Designing a minibinder against a Stenotrophomonas LprI-like domain

The site is a largely helical surface where tryptophan, leucine, methionine and alanines lie among many acidic and basic side chains. A binder must cover the nonpolar parts without stranding charges away from water or crowding like charges together. The target is a lysozyme inhibitor LprI-like N-terminal domain-containing protein from Stenotrophomonas. All structures and outcomes here are model predictions, untested by experiment.

Target sequence: MDCDGTPCRPDDSYNRANLRAQYKACTAASGGLTTAIQACMDEEFHWQQARLRNAWETIADGPDSEFKDKLADEQAAYMRDTDSHCRIDPASQGQDQLLDAQSCRINRYANRADVLEKLINK

Starting binder: LEELANEIVEESKKKGKDFDLHDFLREKGFPEEAIERVKNRFGPFTRHQALEVMIKLKLYLSQ

A model of the two together, with the target as the first chain:
Amino acid sequence: MDCDGTPCRPDDSYNRANLRAQYKACTAASGGLTTAIQACMDEEFHWQQARLRNAWETIADGPDSEFKDKLADEQAAYMRDTDSHCRIDPASQGQDQLLDAQSCRINRYANRADVLEKLINK
Amino acid sequence: LEELANEIVEESKKKGKDFDLHDFLREKGFPEEAIERVKNRFGPFTRHQALEVMIKLKLYLSQ
Repeated sequence: MDCDGTPCRPDDSYNRANLRAQYKACTAASGGLTTAIQACMDEEFHWQQARLRNAWETIADGPDSEFKDKLADEQAAYMRDTDSHCRIDPASQGQDQLLDAQSCRINRYANRADVLEKLINK
Repeated sequence: LEELANEIVEESKKKGKDFDLHDFLREKGFPEEAIERVKNRFGPFTRHQALEVMIKLKLYLSQ
């Protein structure tokens, strides 16, 4: 991956994640209708957000440590980067940009939930 | 979310024992159901304690 004097993309976490089979089936059955796809995405985002929230709560409720402090810094940065990268251009009202932004957020949340859940289960 | 965490740290330093986290969150406009997810706490916050709170709230309130 070439970085033409600009910061490299951090990883593929914006574009790919381990998402539920029912989400994939929902989008496949949508017939390409934007509103149907949005409904599939809202459901999957809610699921992945709940995963990430539950994992974070488990870690936060544990004992204080330098590791937890570092993880809080990393989590805040991850969420800020997600908000910055996975956003709709304020001047745009296109439905495609809405779908792209939501897909980006779903992927980021799912990938981060995978990381935090691994830390809990190790 | 770091901006609000910094405000929590600064306001809690000003008020000391009188700082009430739930009151701060109400003044910022957070819904009661989100506030209930966070244990109320009085007194000064470290930056990391404030970050832990704000991360939780954002994950609860994200779309």

The 63-residue binder lays its fourth helix across the site. Mutations always refer to the binder, and each trial is built on and compared with the best design so far.

Trial 1 combines H48N, L51M, K58L and L59I, and ranks far lower. All four lie in the fourth helix, where H48 hydrogen-bonds to target D69 and D73, L51 rests on target A72, K58 pairs with target D83, and L59 nestles among target L52, R53, W56, M79 and Y109. The variant cannot be placed reliably, and no single mutation can be blamed.

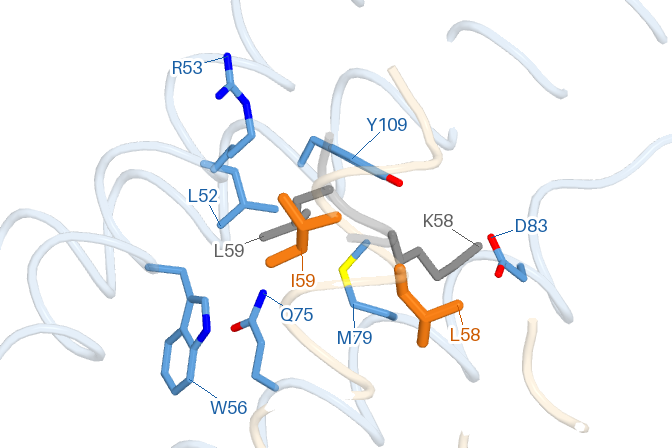
L59I and K58L near target W56, M79 and D83, with old side chains gray, new ones orange and target residues blue. The close-ups each come from a single predicted structure, whose polar contacts are dashed; the discussion ignores those that don't recur across predictions.

Trial 2, with R37N, L51A, L61M and Q63M, underperforms badly in silico. It removes a charge near target R53, shortens the side chain covering target A72 and changes two peripheral residues. Lost nonpolar contact could contribute, but the predicted complex is too uncertain to tell.

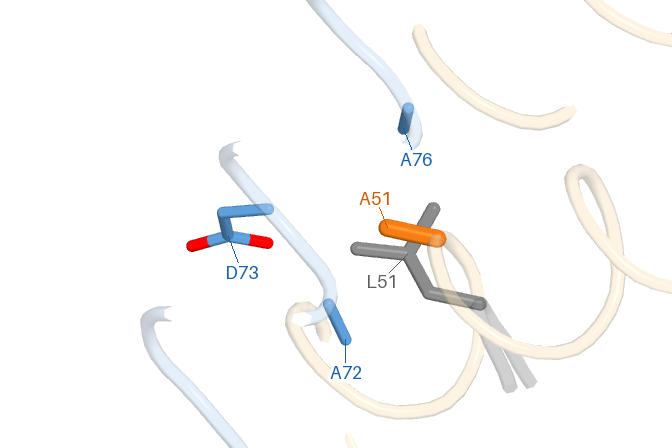
L51A beside target A72, D73 and A76.

Trial 3 makes K56R and ranks about level. Arginine keeps lysine's contact with target E57 and adds a salt bridge to target D61. The extra pair brings no evident benefit, perhaps because water competes for both charges.

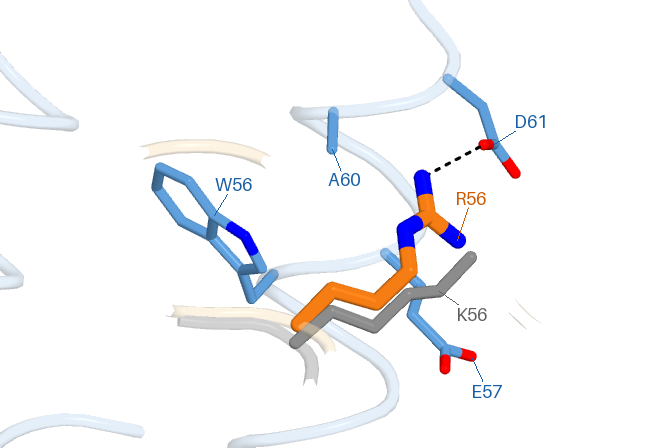
K56R beside target E57 and D61.

Trial 4 brings R37L, H48R, E52R and L59E, and ranks much lower. No dependable binding mode emerges. Putting glutamate where leucine meets target W56 and M79 is plausibly costly, but the other three mutations also alter charge at the interface.

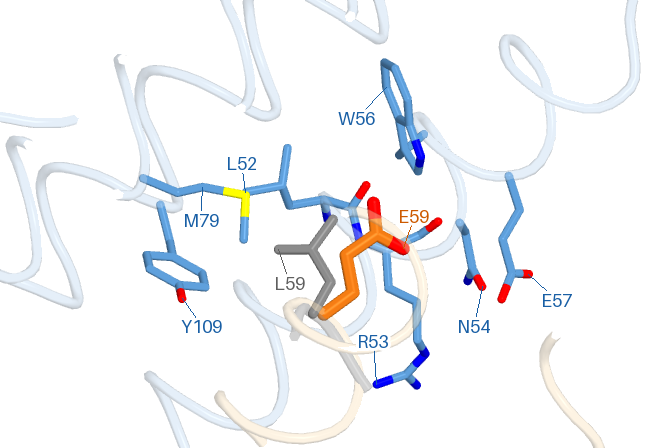
L59E, overlaid on the earlier design's pose, among target L52, W56 and M79.

In trial 5, R47K, H48F, E52A and K58E underperform by a wide margin. Phenylalanine cannot make histidine's side-chain hydrogen bonds, alanine cannot pair with target K68, and glutamate could repel target D83. These remain possibilities, since the binder's position is unresolved.

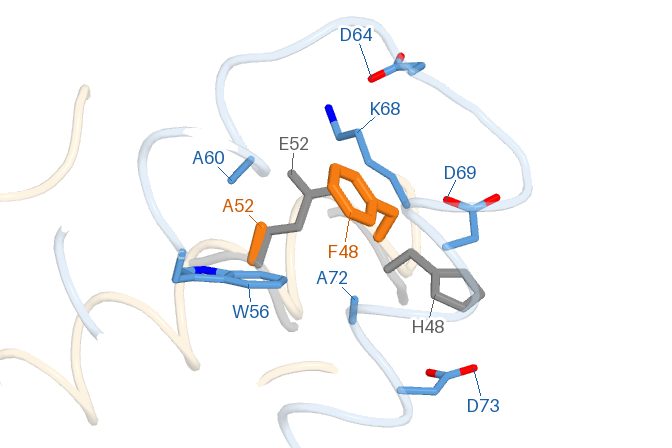
H48F and E52A near target W56, K68, D69 and D73.

Trial 6 tests Q63F alone, which ranks far lower. The terminal glutamine only grazes target F45, Q49 and Q102, yet replacing it with an aromatic ring leaves the docking uncertain. Those faint contacts do not explain so large a loss.

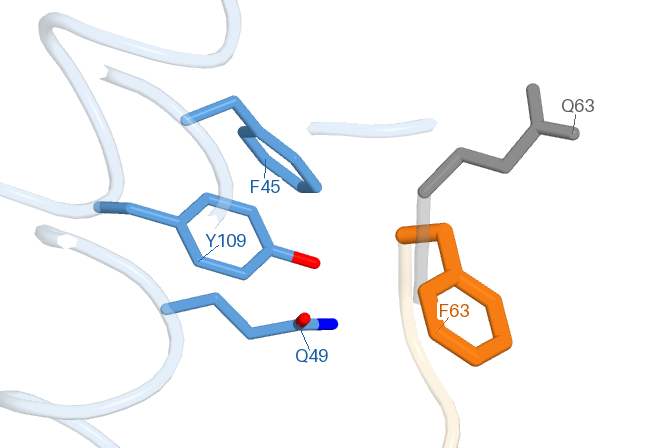
Q63F near target F45, Q49 and Y109.

Trial 7 is E52R, and it underperforms heavily in silico. The glutamate lies against target W56 and pairs with target K68, while sitting close to the acidic target D64 and D69. Arginine might seem suited to those acids, but gives no trustworthy complex. Its length or repulsion from K68 may be responsible.

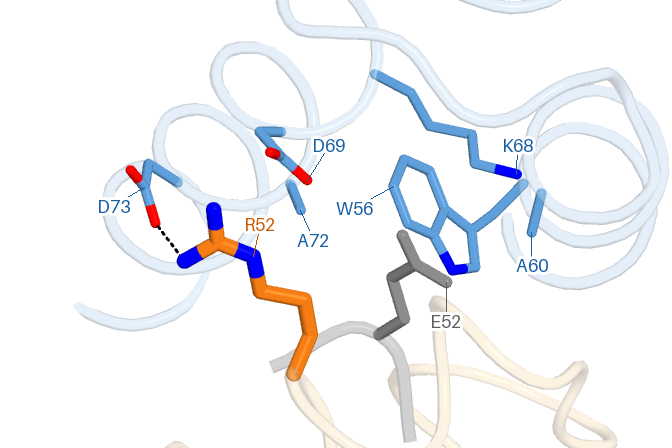
E52R near target W56, K68 and D69.

With L59F, trial 8 also ranks far lower. Leucine fits between target L52, W56 and M79, whereas the phenylalanine variant finds no convincing placement. The ring may be hard to accommodate in this particular design, though no clash is established.

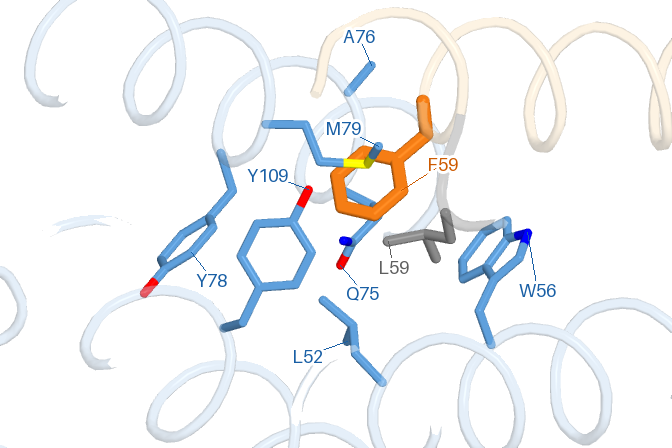
L59F, overlaid on the earlier design's pose, near target L52, W56 and M79.

Trial 9 makes L1M, which strongly outperforms the starting design in silico. At the binder's N-terminus, leucine touches target A76, and methionine reaches target M79 as well. Its longer, flexible side chain may cover this nonpolar patch more fully. L1M is carried forward.

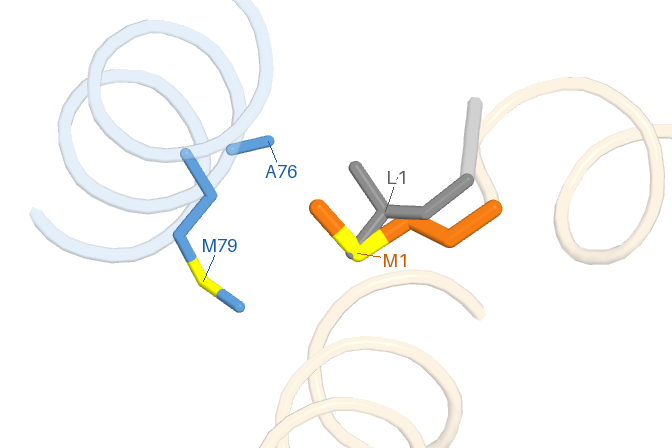
L1M beside target A76 and M79.

Trial 10 adds N6R, L21V, F42V and K56A, and ranks higher. The first three positions have no steady target contact, while A56 gives up target E57 and merely brushes target W56. Elsewhere, binder R41 and Q49 gain a salt bridge and a hydrogen bond, respectively, to target D64. Binder K39 approaches the like-charged target K68, and binder M1 loses its contacts. A shift toward the target's D64 loop may explain the gain, but no one mutation earns the credit. All four are kept.

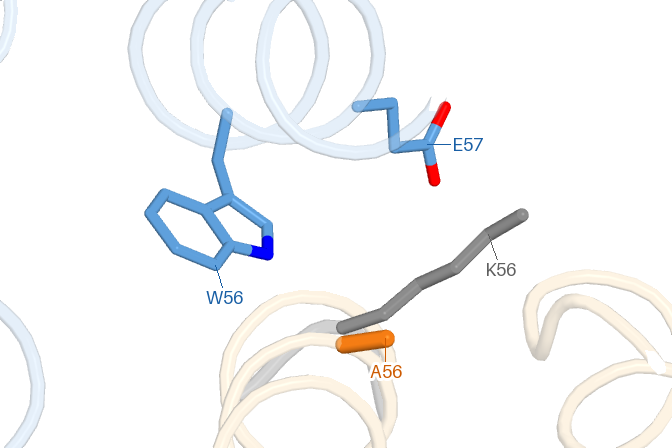
K56A beside target W56 and E57.

Trial 11 introduces H22K, E36K, F45L and L61Y, and outperforms the best design so far. None steadily touches the target before or after. Binder K39 gains a hydrogen bond to the backbone of target G62, and binder S62 meets target Y109, while binder I55 and Y60 lose contact with target M79 and R53, respectively. The benefit is probably indirect, through the binder's shape or charge. These four are also carried forward.

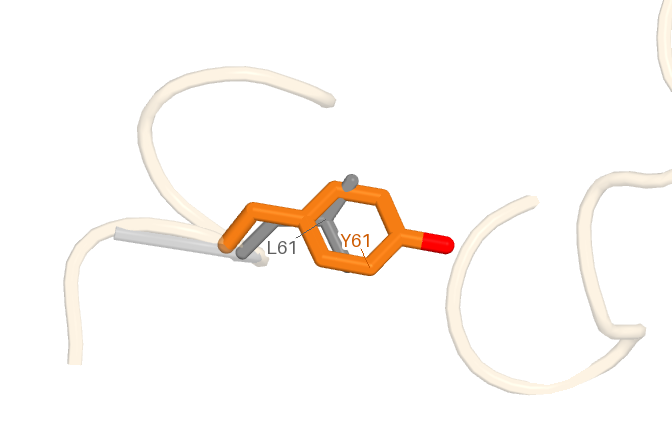
L61Y, with no target residue close enough to be drawn.

Trial 12, comprising H48R, L51A, K58R and Y60W, ranks much lower. Binder R48 forms a salt bridge with target D73, and binder W60 leans on target R53. However, A51 loses leucine's contacts with target A72 and D73, and R58 keeps the target D83 pair but comes near target R105. Lost packing and added repulsion may outweigh the gains.

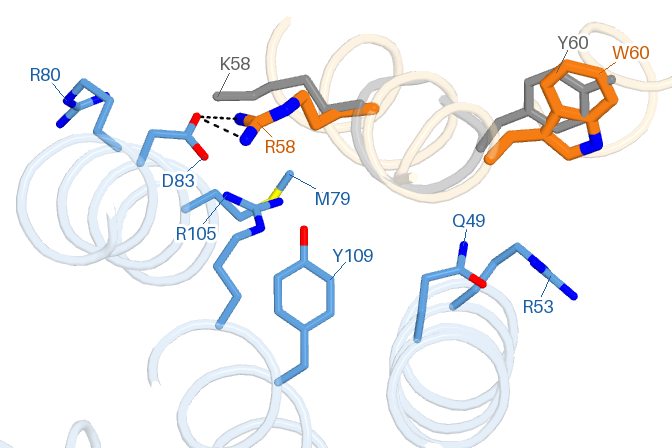
K58R and Y60W near target R53, M79, D83 and R105.

In trial 13, R47N, E52W, K58L and L59A underperform severely. They remove the charges that pair with target D73, K68 and D83, and shrink the leucine lying against target W56 and M79. With no reliable complex, these costs cannot be separated.

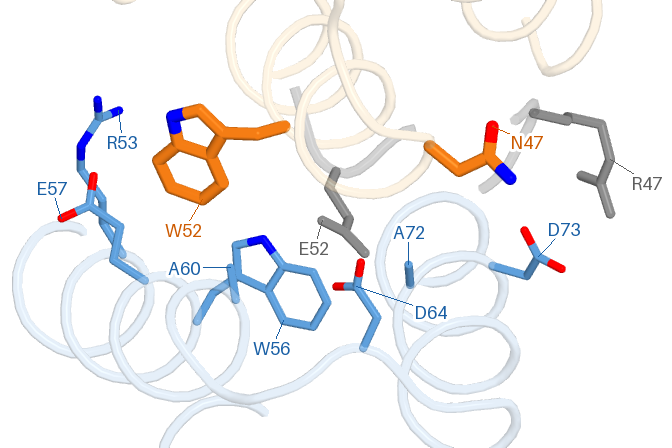
E52W and R47N near target W56, A72 and D73.

Trial 14 tries H48Y and leaves the ranking essentially unchanged. Tyrosine lies against target D69 and D73 but lacks histidine's hydrogen bond to D73. That bond appears dispensable, or the broader ring contact compensates. Histidine stays.

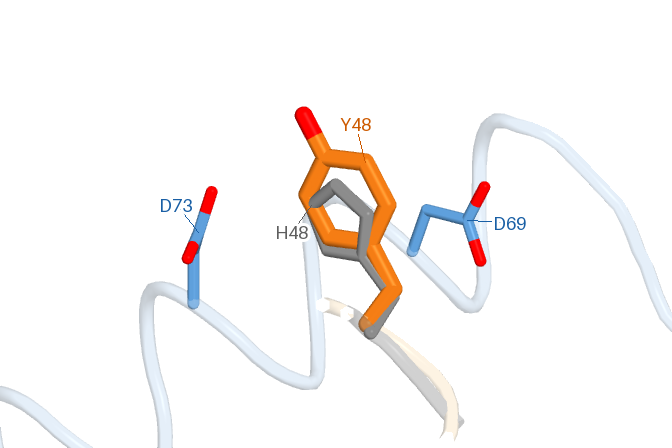
H48Y beside target D69 and D73.

Trial 15 combines the reversions V21L and V42F with E52Q and M54E, and ranks about the same. Binder Q52 stays against target W56, with a backbone hydrogen bond, and touches target K68 without a salt bridge. The other three have no steady target contact. Binder M1 returns to target A76 and M79 as binder E2 loses target R80, so gains and losses may cancel. Nothing is kept.

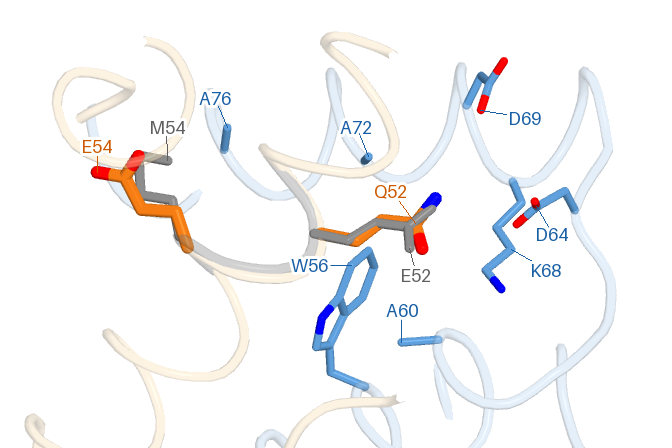
E52Q and M54E near target W56, K68 and A76.

Trial 16 makes E2Q, E52Y, K58R and Q63M, and ranks lower. Binder Y52 contacts target W56, K68 and A72 and hydrogen-bonds to target D69. But the salt bridge from position 2 to target R80 becomes a hydrogen bond, R58 again approaches target R105, and M63 loses target Q49. Binder K39 also releases target G62. The tyrosine's added contacts apparently do not offset the rest.

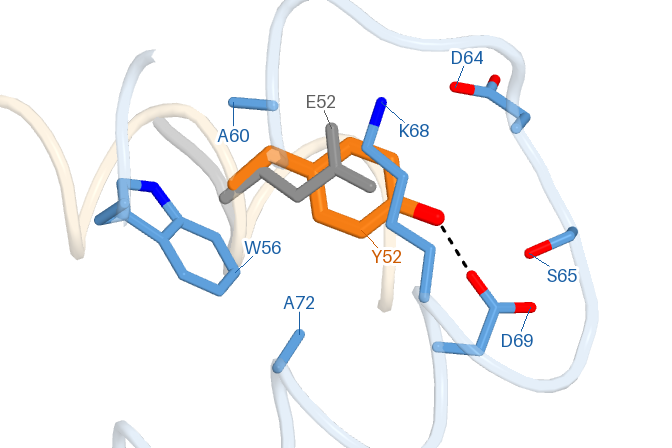
E52Y among target W56, K68, D69 and A72.

Trial 17 repeats L59F on the current design, where it ranks about level. Phenylalanine preserves leucine's contacts with target L52, R53, W56 and M79 and the backbone hydrogen bond to target Q49, though binder R37, K39 and E52 each lose a contact. Set beside trial 8, this suggests that tolerance for the ring depends on the rest of the binder. Leucine stays.

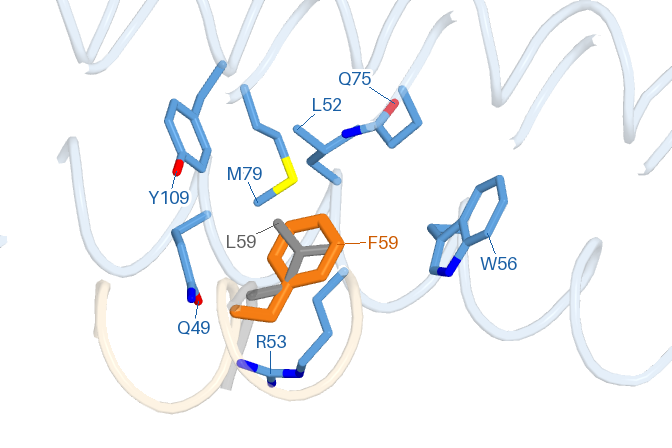
L59F among target L52, R53, W56 and M79.

Trial 18 isolates E52Q, with no appreciable change in rank. Glutamine still rests on target W56, shedding both the salt bridge to target K68 and the like-charge proximity to target D64 and D69. Attraction and repulsion may roughly balance here, and glutamate is retained.

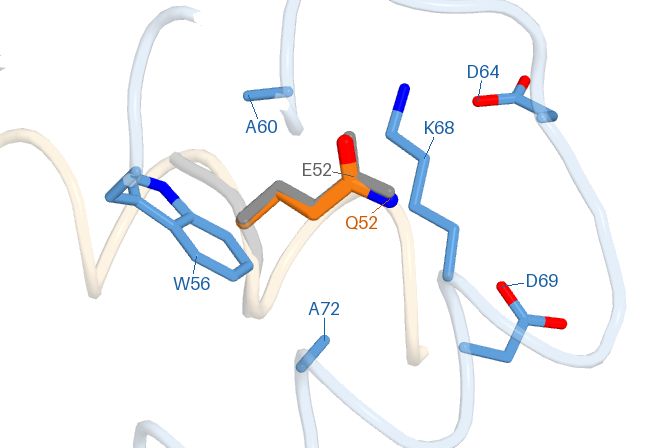
E52Q near target W56, D64, K68 and D69.

The best design overall comes from trial 11 and ranks far higher than the start, with a confidently predicted interface. It carries L1M, N6R, L21V, H22K, E36K, F42V, F45L, K56A and L61Y.

Final binder: MEELAREIVEESKKKGKDFDVKDFLREKGFPEEAIKRVKNRVGPLTRHQALEVMIALKLYYSQ

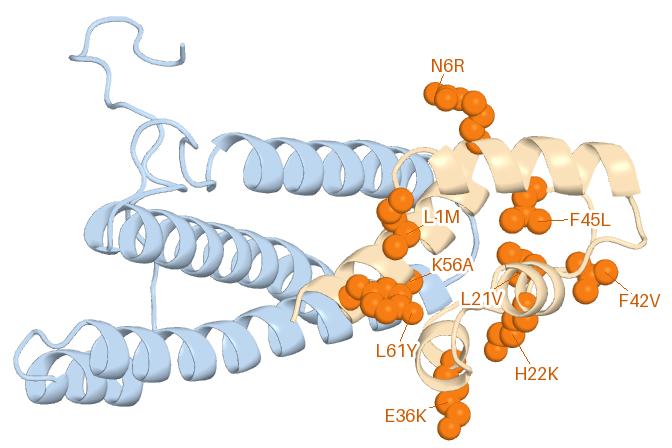
The final complex, with the target pale blue, the binder pale orange and side chains that differ from the start as orange spheres.

The predictions favor a helix with nonpolar side chains at binder positions 51, 55 and 59, covering target A72, A76, W56, L52 and M79. Leucine suits 59, with phenylalanine tolerated only in the later design, and I55 was never varied. Methionine at position 1 gives the one isolated gain, although its contacts do not persist in the final model.

Around this core, the favored design places binder R47 and H48 by target D73, K58 by target D83, E2 by target R80 and R37 by target E57, with binder K39, R41 and Q49 engaging the target's G62 and D64 loop. Position 48 also accepts tyrosine, position 52 accepts glutamate or glutamine against target W56, and position 56 needs no charge. The predictions argue against arginine at 52 and phenylalanine at 63, each tested on the starting design. Alanine at 51, arginine at 58 and a small or charged residue at 59 also look unfavorable, though they were seen only in combination with other mutations.